A binding site made largely of loops, with acidic and basic side chains scattered among glycines, alanines and prolines, poses a mixed chemical problem. A binder must satisfy charges and exposed backbone while also burying nonpolar surface. The site considered here belonged to a PucR family transcriptional regulator from Solirubrobacter, possibly a single domain of it, and the binder was an antibody Fv. Nothing was measured: every structure and outcome came from a predictive model.

Target sequence: MTASLTPALALEFITALSADIRAGIVLGAGGEHLAGPAALAEAARALPDAPHLEGGTARGAVFAARDERHTIVVVTGPFALPRVTRLDLETALSALGGQTSPTGPPQRLDDPLVSAVLRAV

Starting antibody: VH: EVQLLESGGGLVQPGGSLRLSCAASGFILSNARMSWVRQAPGKGLEWVSAIGFSSDNTYYADSVKGRFTISRDNSKNTLYLQMNSLRAEDTAVYYCARRKQNDPGGLDLWGRGTLVTVSS VL: QSVLTQPPSVSAAPGQKVTISCSGSSSNIGSNVVSWYQQLPGTAPKLLIYDNNKRPSGIPDRFSGSKSGTSATLGITGLQTGDEADYYCGTADSSLTAIVFGGGTKLTVL

Backbone model:
Amino acid sequence: MTASLTPALALEFITALSADIRAGIVLGAGGEHLAGPAALAEAARALPDAPHLEGGTARGAVFAARDERHTIVVVTGPFALPRVTRLDLETALSALGGQTSPTGPPQRLDDPLVSAVLRAV
Amino acid sequence: EVQLLESGGGLVQPGGSLRLSCAASGFILSNARMSWVRQAPGKGLEWVSAIGFSSDNTYYADSVKGRFTISRDNSKNTLYLQMNSLRAEDTAVYYCARRKQNDPGGLDLWGRGTLVTVSS
Amino acid sequence: QSVLTQPPSVSAAPGQKVTISCSGSSSNIGSNVVSWYQQLPGTAPKLLIYDNNKRPSGIPDRFSGSKSGTSATLGITGLQTGDEADYYCGTADSSLTAIVFGGGTKLTVL
């Protein structure tokens, strides 16, 4: 009923919406690499199971959103606005055919997890 | 320390109701996907119900659909299973369990279980 | 009544090896990764194997898993009396919302 984008197109879509997104990856329900740089896949799979994740350092920030079918992880500059970035990720999940998720609180990422994702870019 | 603790089981007559609770500690329940799994005495495991990240994403086995309701109270970090119109075949130990990341069929944390007996 | 088929029981002597089979279909094992659970007498199940062949922290490497087509196998080497338990395979259904379990296998260590 609702048109769905492919994982690659969903990444292009959110990258076009936000100039501050430097890289992104889409994983499937089982952690399958569906789109984006393969180098991000291992670090993205290590992130906790939560619907919203965020963390940052002076070098950049990592945001993730997850629903029943997909996980999207993006890398931004250090000054990305968390609520705007979260909304962009939720929009990308919806474009992949997901239902709108009610908000849970974002879970803060530990610095080692943030650094691992940033190094993979 | 990450734990799940079920409570609320007991003896109930056919047609009766019970509400099971599953208290989570050491993690935020609203950031988890959870299931109820039951085990009749001397029998195997049977998946009963699941709840996703959203409270609107609830799923039920056909054998309990329309009679059981899964829910959670995030302020109490507690999962619930409301069981109505209970039948003898609902007699089982009920476990709550947490779904593993990147594994739709994996349950990586289990409670100790609570016994529900439906008998005249 | 179980969707996944396991032998009801297996047995072997201490120190030996056993395998436990789990047969399903294209809509479950054929499409999704398999997990294995150990249930010691009087206890809750515990995740033993996930993602077909991976072990959670604390599970010794004498437990192994594999999957081929619509079937999965749990292997246990160096059997110990403490391995005496019920073992269940499990996987997601085609909708990825429900879990289907095998009927369970009772392992006896003679």

Residues were numbered sequentially along each chain. At the start, heavy-chain Arg33 formed salt bridges with target Asp49 and Glu68, while Phe53 of CDR-H2 lay against target Asp49, Ala50, Pro51 and Arg66. CDR-H3 added a salt bridge and several hydrogen bonds. Each candidate was built from, and compared with, the best design so far, called the parent.

The first candidate, heavy-chain Arg33Leu + Gly52His with light-chain Leu96Phe, sharply decreased predicted affinity. Leucine could not replace the two salt bridges of Arg33 in CDR-H1. The other substitutions added bulk where Gly52 had grazed target Glu68 and Leu96 had grazed target Ala29. Lost charge pairing was a plausible cause, but no reliable pose emerged and the three effects could not be separated.

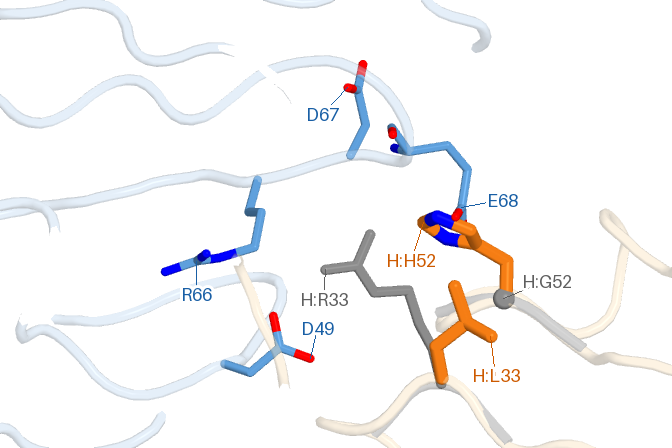
Heavy-chain Arg33Leu + Gly52His laid onto the parent's pose near target Asp49, Arg66 and Glu68, with old side chains gray, new ones orange and target residues blue. The close-ups each come from a single predicted structure, whose polar contacts are dashed; the description keeps to bonds found in a majority of the models.

Heavy-chain Asn102Leu, in CDR-H3, was predicted to destabilize the complex severely. The asparagine had rested on target Gly31 and hydrogen-bonded to target Arg66 and the backbone of Arg45. Leucine is similar in size but has no polar group, so it may have given up those bonds without reaching enough surface to compensate. Its placement was too uncertain to check this.

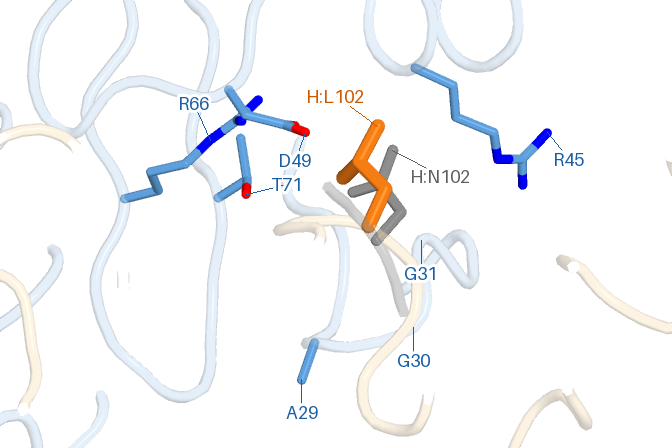
Heavy-chain Asn102Leu, shown with target Gly31, Arg45, Arg66 and Thr71.

With heavy-chain Arg33Ser + Phe53Tyr + Asn102Leu, predicted affinity fell steeply, and the model found no dependable arrangement. Serine removed the salt bridges to target Asp49 and Glu68, and tyrosine added a hydroxyl to a ring already in contact with four target residues. Because Asn102Leu had been so damaging alone, this candidate said little about the other two substitutions.

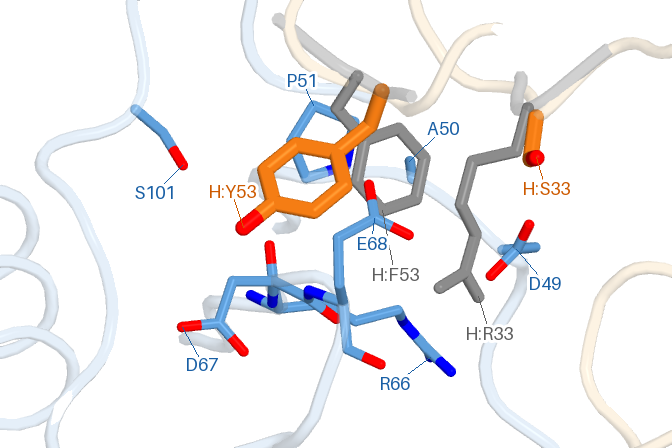
Heavy-chain Phe53Tyr + Arg33Ser overlaid on the parent's pose beside target Asp49, Pro51, Arg66 and Glu68.

Heavy-chain Ser30Leu + Phe53Tyr + Pro104Leu greatly decreased predicted affinity. Ser30 had only brushed target Pro105, whereas Pro104 had packed against target Ala29. The new hydroxyl at 53 might have been buried without a partner, or losing proline might have loosened CDR-H3. Without a trustworthy pose neither idea could be tested, and the starting design remained the parent.

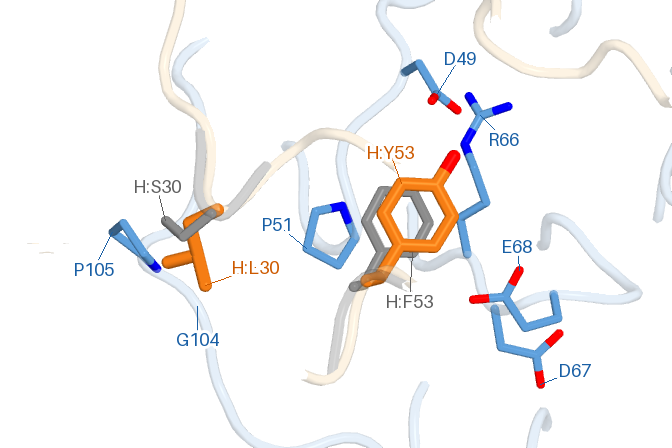
Heavy-chain Phe53Tyr + Ser30Leu overlaid on the parent's pose near target Asp49, Pro51, Arg66 and Pro105.

For heavy-chain Lys100Leu + Gln101Pro, predicted affinity increased. Lys100 had made no steady contact, and leucine only skimmed target Asp49. Proline kept the glutamine's packing against Asp49 but gave up its hydrogen bond to that residue's backbone. Elsewhere, heavy-chain Ile28 settled onto target Pro105, Asn31 bonded to the backbone of that proline, and Phe53 reached target Asp67. Proline restricts backbone rotation, so a stiffer CDR-H3 may have seated the whole antibody better, although neither substitution was tested alone. This candidate became the parent.

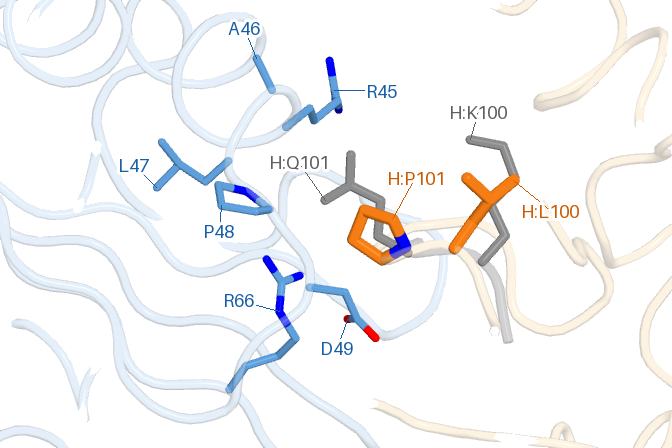
Heavy-chain Gln101Pro + Lys100Leu beside target Pro48, Asp49 and Arg66.

A large predicted destabilization followed heavy-chain Ser30Thr + Asn31His + Phe53Gly. Ser30 had been peripheral, but Asn31 had touched target Ala50, Pro51 and Gly104 as well as bonding to the Pro105 backbone. Glycine at 53 deleted a ring that had covered target residues 49 to 51, Arg66, Asp67 and Pro102. The resulting gap was a likely contributor, though the candidate could not be placed reliably and histidine may also have interfered.

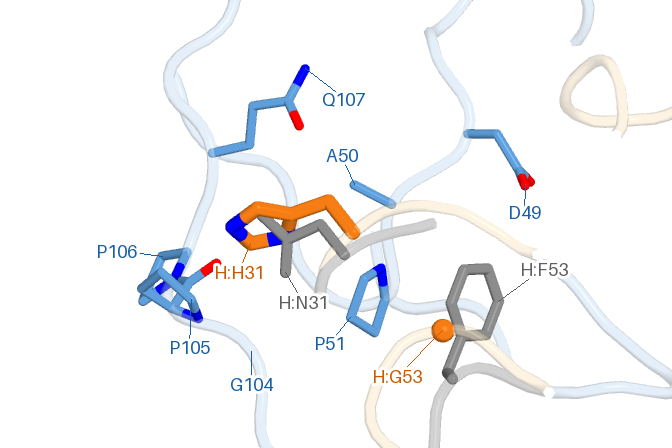
Heavy-chain Phe53Gly + Asn31His superimposed on the parent's pose near target Ala50, Pro51, Gly104 and Pro105.

Heavy-chain Asn102Phe was predicted to stabilize the complex. In this parent, asparagine had touched target Gly31 and bonded to the Arg45 backbone. Phenylalanine lost that bond but spread across target Leu27, Gly30, Gly31, Arg45 and Thr71, while heavy-chain Phe53 slipped off target Asp67. Glycines leave backbone exposed for a flat ring to lie on, which may explain why phenylalanine repaid the lost bond when the smaller, branched leucine had not, albeit in an earlier parent. The substitution was carried forward.

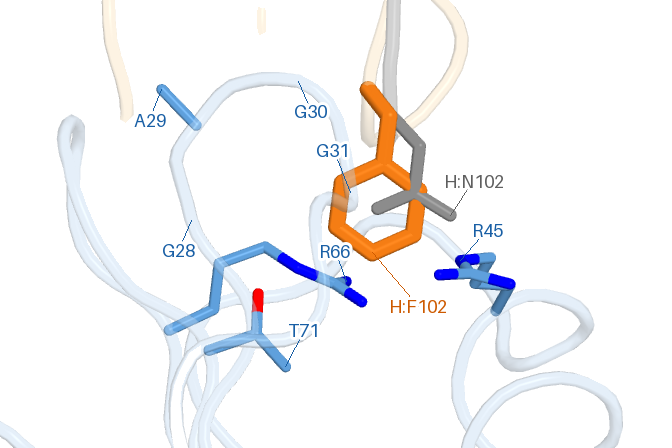
Heavy-chain Asn102Phe among target Gly30, Gly31, Arg45 and Thr71.

Heavy-chain Ser55Asp, in CDR-H2, left predicted affinity essentially unchanged. Serine had lacked a steady partner, whereas aspartate touched and hydrogen-bonded to target Thr103. Heavy-chain Asn31 gained a bond to target Gln107, and Phe53 regained target Asp67 and bonded through its backbone to Thr103, but Ser54 left target Thr100. Exposed hydrogen bonds compete with water, which may be why these additions brought no net benefit. The parent was retained.

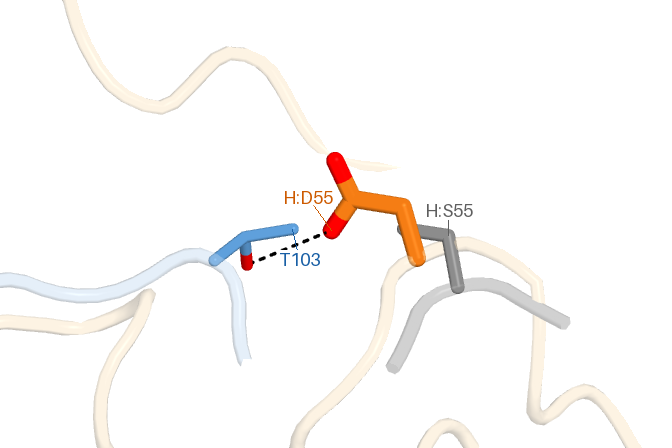
Heavy-chain Ser55Asp next to target Thr103.

Heavy-chain Leu100Arg made no appreciable difference to the predicted stability of the complex, and was not kept. Like leucine, arginine merely grazed target Asp49. A positive charge near an acid had produced no salt bridge.

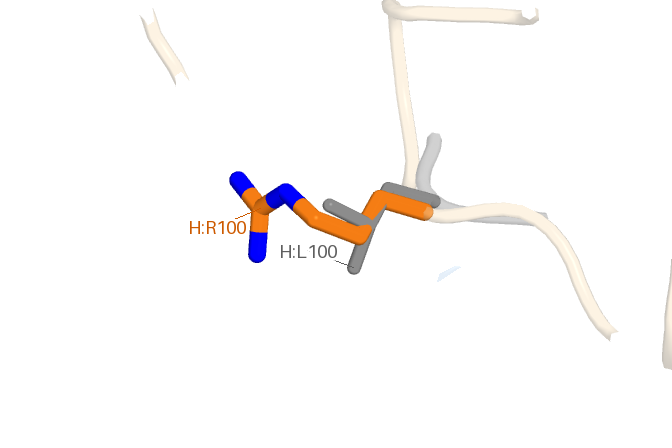
Heavy-chain Leu100Arg, with no target residue near enough to be drawn.

At the same position, heavy-chain Leu100Phe decreased predicted affinity. The ring had the same marginal contact with target Asp49 as leucine, so the contacts did not explain the loss.

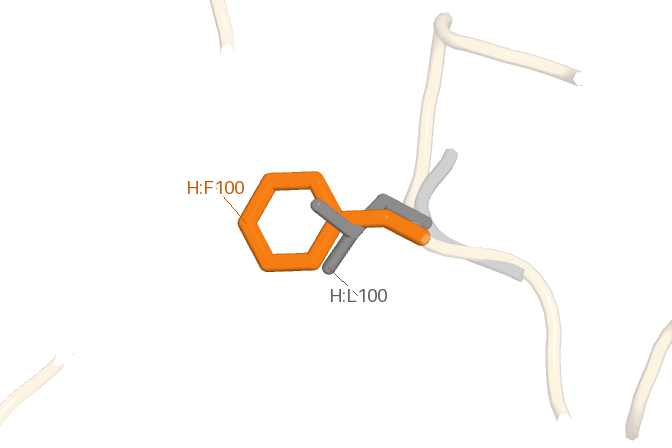
Heavy-chain Leu100Phe, with no target residue within drawing range.

Heavy-chain Ser55Asp + Asp56Ser + Asn57Thr raised predicted affinity. This time Asp55 made no steady contact. Ser56 lightly touched target Thr100, which Asp56 had not, and Thr57 packed against target Glu68 in place of the asparagine's hydrogen bond. Heavy-chain Phe53 also recovered target Asp67. Since Ser55Asp alone had been neutral, the gain probably required one or both of the other substitutions, perhaps through a better fit of CDR-H2 around Glu68. All three passed into the new parent.

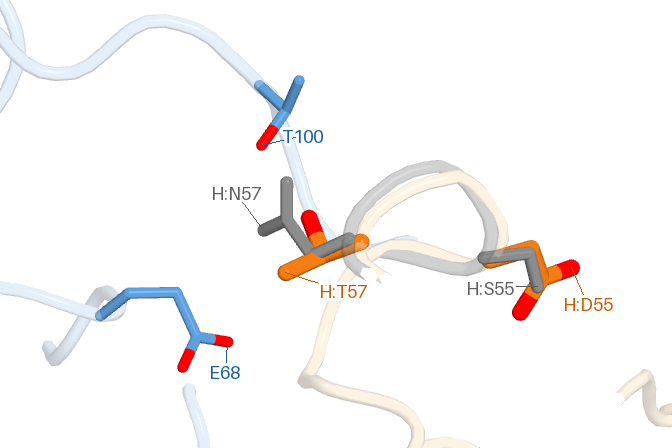
Heavy-chain Asn57Thr + Ser55Asp, shown with target Glu68 and Thr100.

Heavy-chain Phe53Asp + Thr57Asn + Phe102Thr was predicted to destabilize the complex drastically, leaving no credible pose. Both rings were exchanged for small polar side chains, and position 57 reverted beside target Glu68. Aspartate at 53 would also have put a negative charge near target Asp49 and Asp67. Repulsion and lost packing could both have contributed.

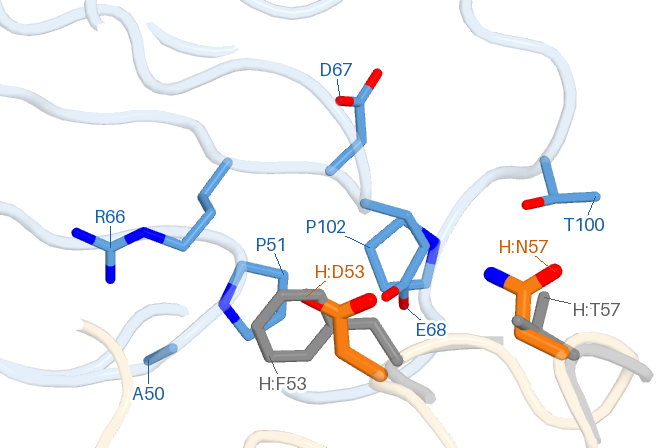
Heavy-chain Phe53Asp + Thr57Asn laid onto the parent's pose near target Pro51, Arg66, Asp67 and Glu68.

Predicted affinity dropped sharply with heavy-chain Phe53Met. The ring had packed against target Asp49, Ala50, Pro51, Arg66 and Asp67, and the methionine candidate could not be positioned with confidence. This single substitution suggested that hydrophobicity was insufficient here. A flexible chain presumably could not reproduce the rigid face that a ring offers to proline and arginine.

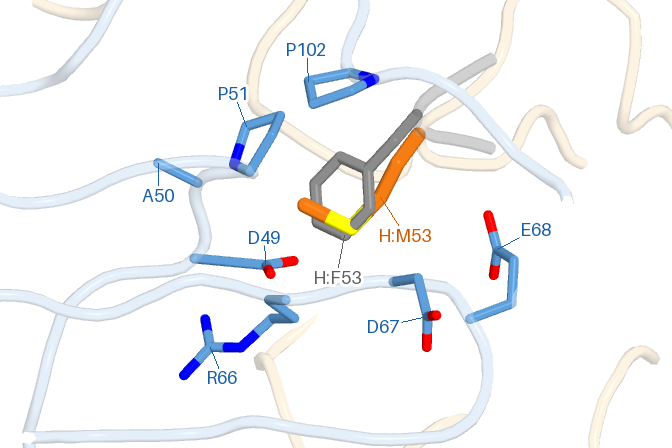
Heavy-chain Phe53Met among target Asp49, Ala50, Pro51, Arg66 and Asp67.

Heavy-chain Phe53Trp + Leu100His strongly destabilized the predicted complex. Tryptophan kept the phenylalanine's packing partners and added target Pro102, and heavy-chain Phe102 gained target Arg66. However, the backbone hydrogen bond from position 53 to target Glu68 disappeared, heavy-chain Ile28 and Asn31 lost their hold on target Gly104 and Pro105, and His100 made no steady contact. The larger ring may have pushed CDR-H1 away, but histidine could have shared the blame, since a ring at 100 had already been unfavorable.

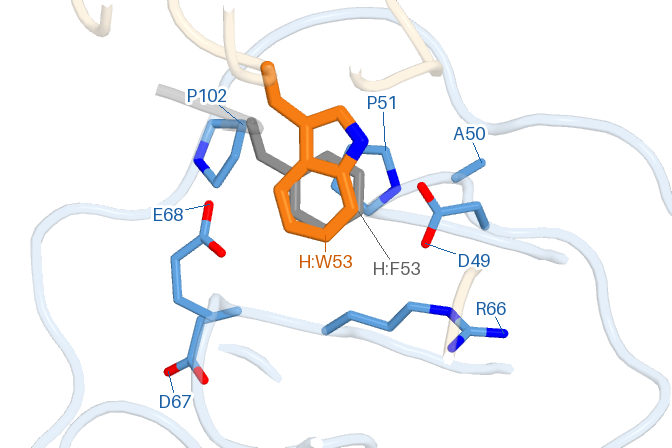
Heavy-chain Phe53Trp beside target Asp49, Pro51, Arg66, Glu68 and Pro102.

The best design overall therefore carried heavy-chain Ser55Asp + Asp56Ser + Asn57Thr + Lys100Leu + Gln101Pro + Asn102Phe. Its predicted affinity was far above that of the starting antibody, and its interface was modelled with confidence.

Final antibody: VH: EVQLLESGGGLVQPGGSLRLSCAASGFILSNARMSWVRQAPGKGLEWVSAIGFSDSTTYYADSVKGRFTISRDNSKNTLYLQMNSLRAEDTAVYYCARRLPFDPGGLDLWGRGTLVTVSS VL: QSVLTQPPSVSAAPGQKVTISCSGSSSNIGSNVVSWYQQLPGTAPKLLIYDNNKRPSGIPDRFSGSKSGTSATLGITGLQTGDEADYYCGTADSSLTAIVFGGGTKLTVL

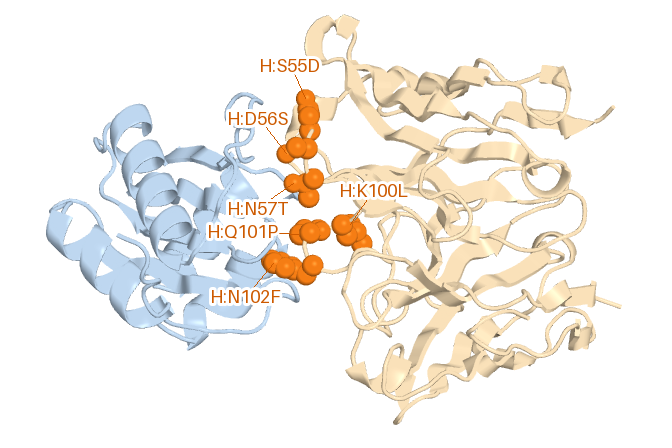
The whole final complex, with the target pale blue, the antibody pale orange and side chains that differ from the start as orange spheres.

For this target, the predictions favored two heavy-chain phenylalanines: one at 53, against target Asp49 to Pro51, Arg66 and Asp67, and one at 102, across target Leu27, Gly30, Gly31, Arg45 and Thr71. Heavy-chain Arg33 paired with target Asp49 and Glu68, while Ile28 and Asn31 held the loop around target Pro105, although none of these three was tested singly. Heavy-chain Pro101 against target Asp49 and Thr57 against target Glu68 belonged to favorable combinations, and position 100 accepted leucine or arginine. The predictions disfavored methionine at 53, leucine at 102, phenylalanine at 100, and every combination that replaced Arg33 or Phe53. Extra hydrogen bonds at the rim brought no predicted gain, whereas a well-fitted ring at 102 was worth giving one up.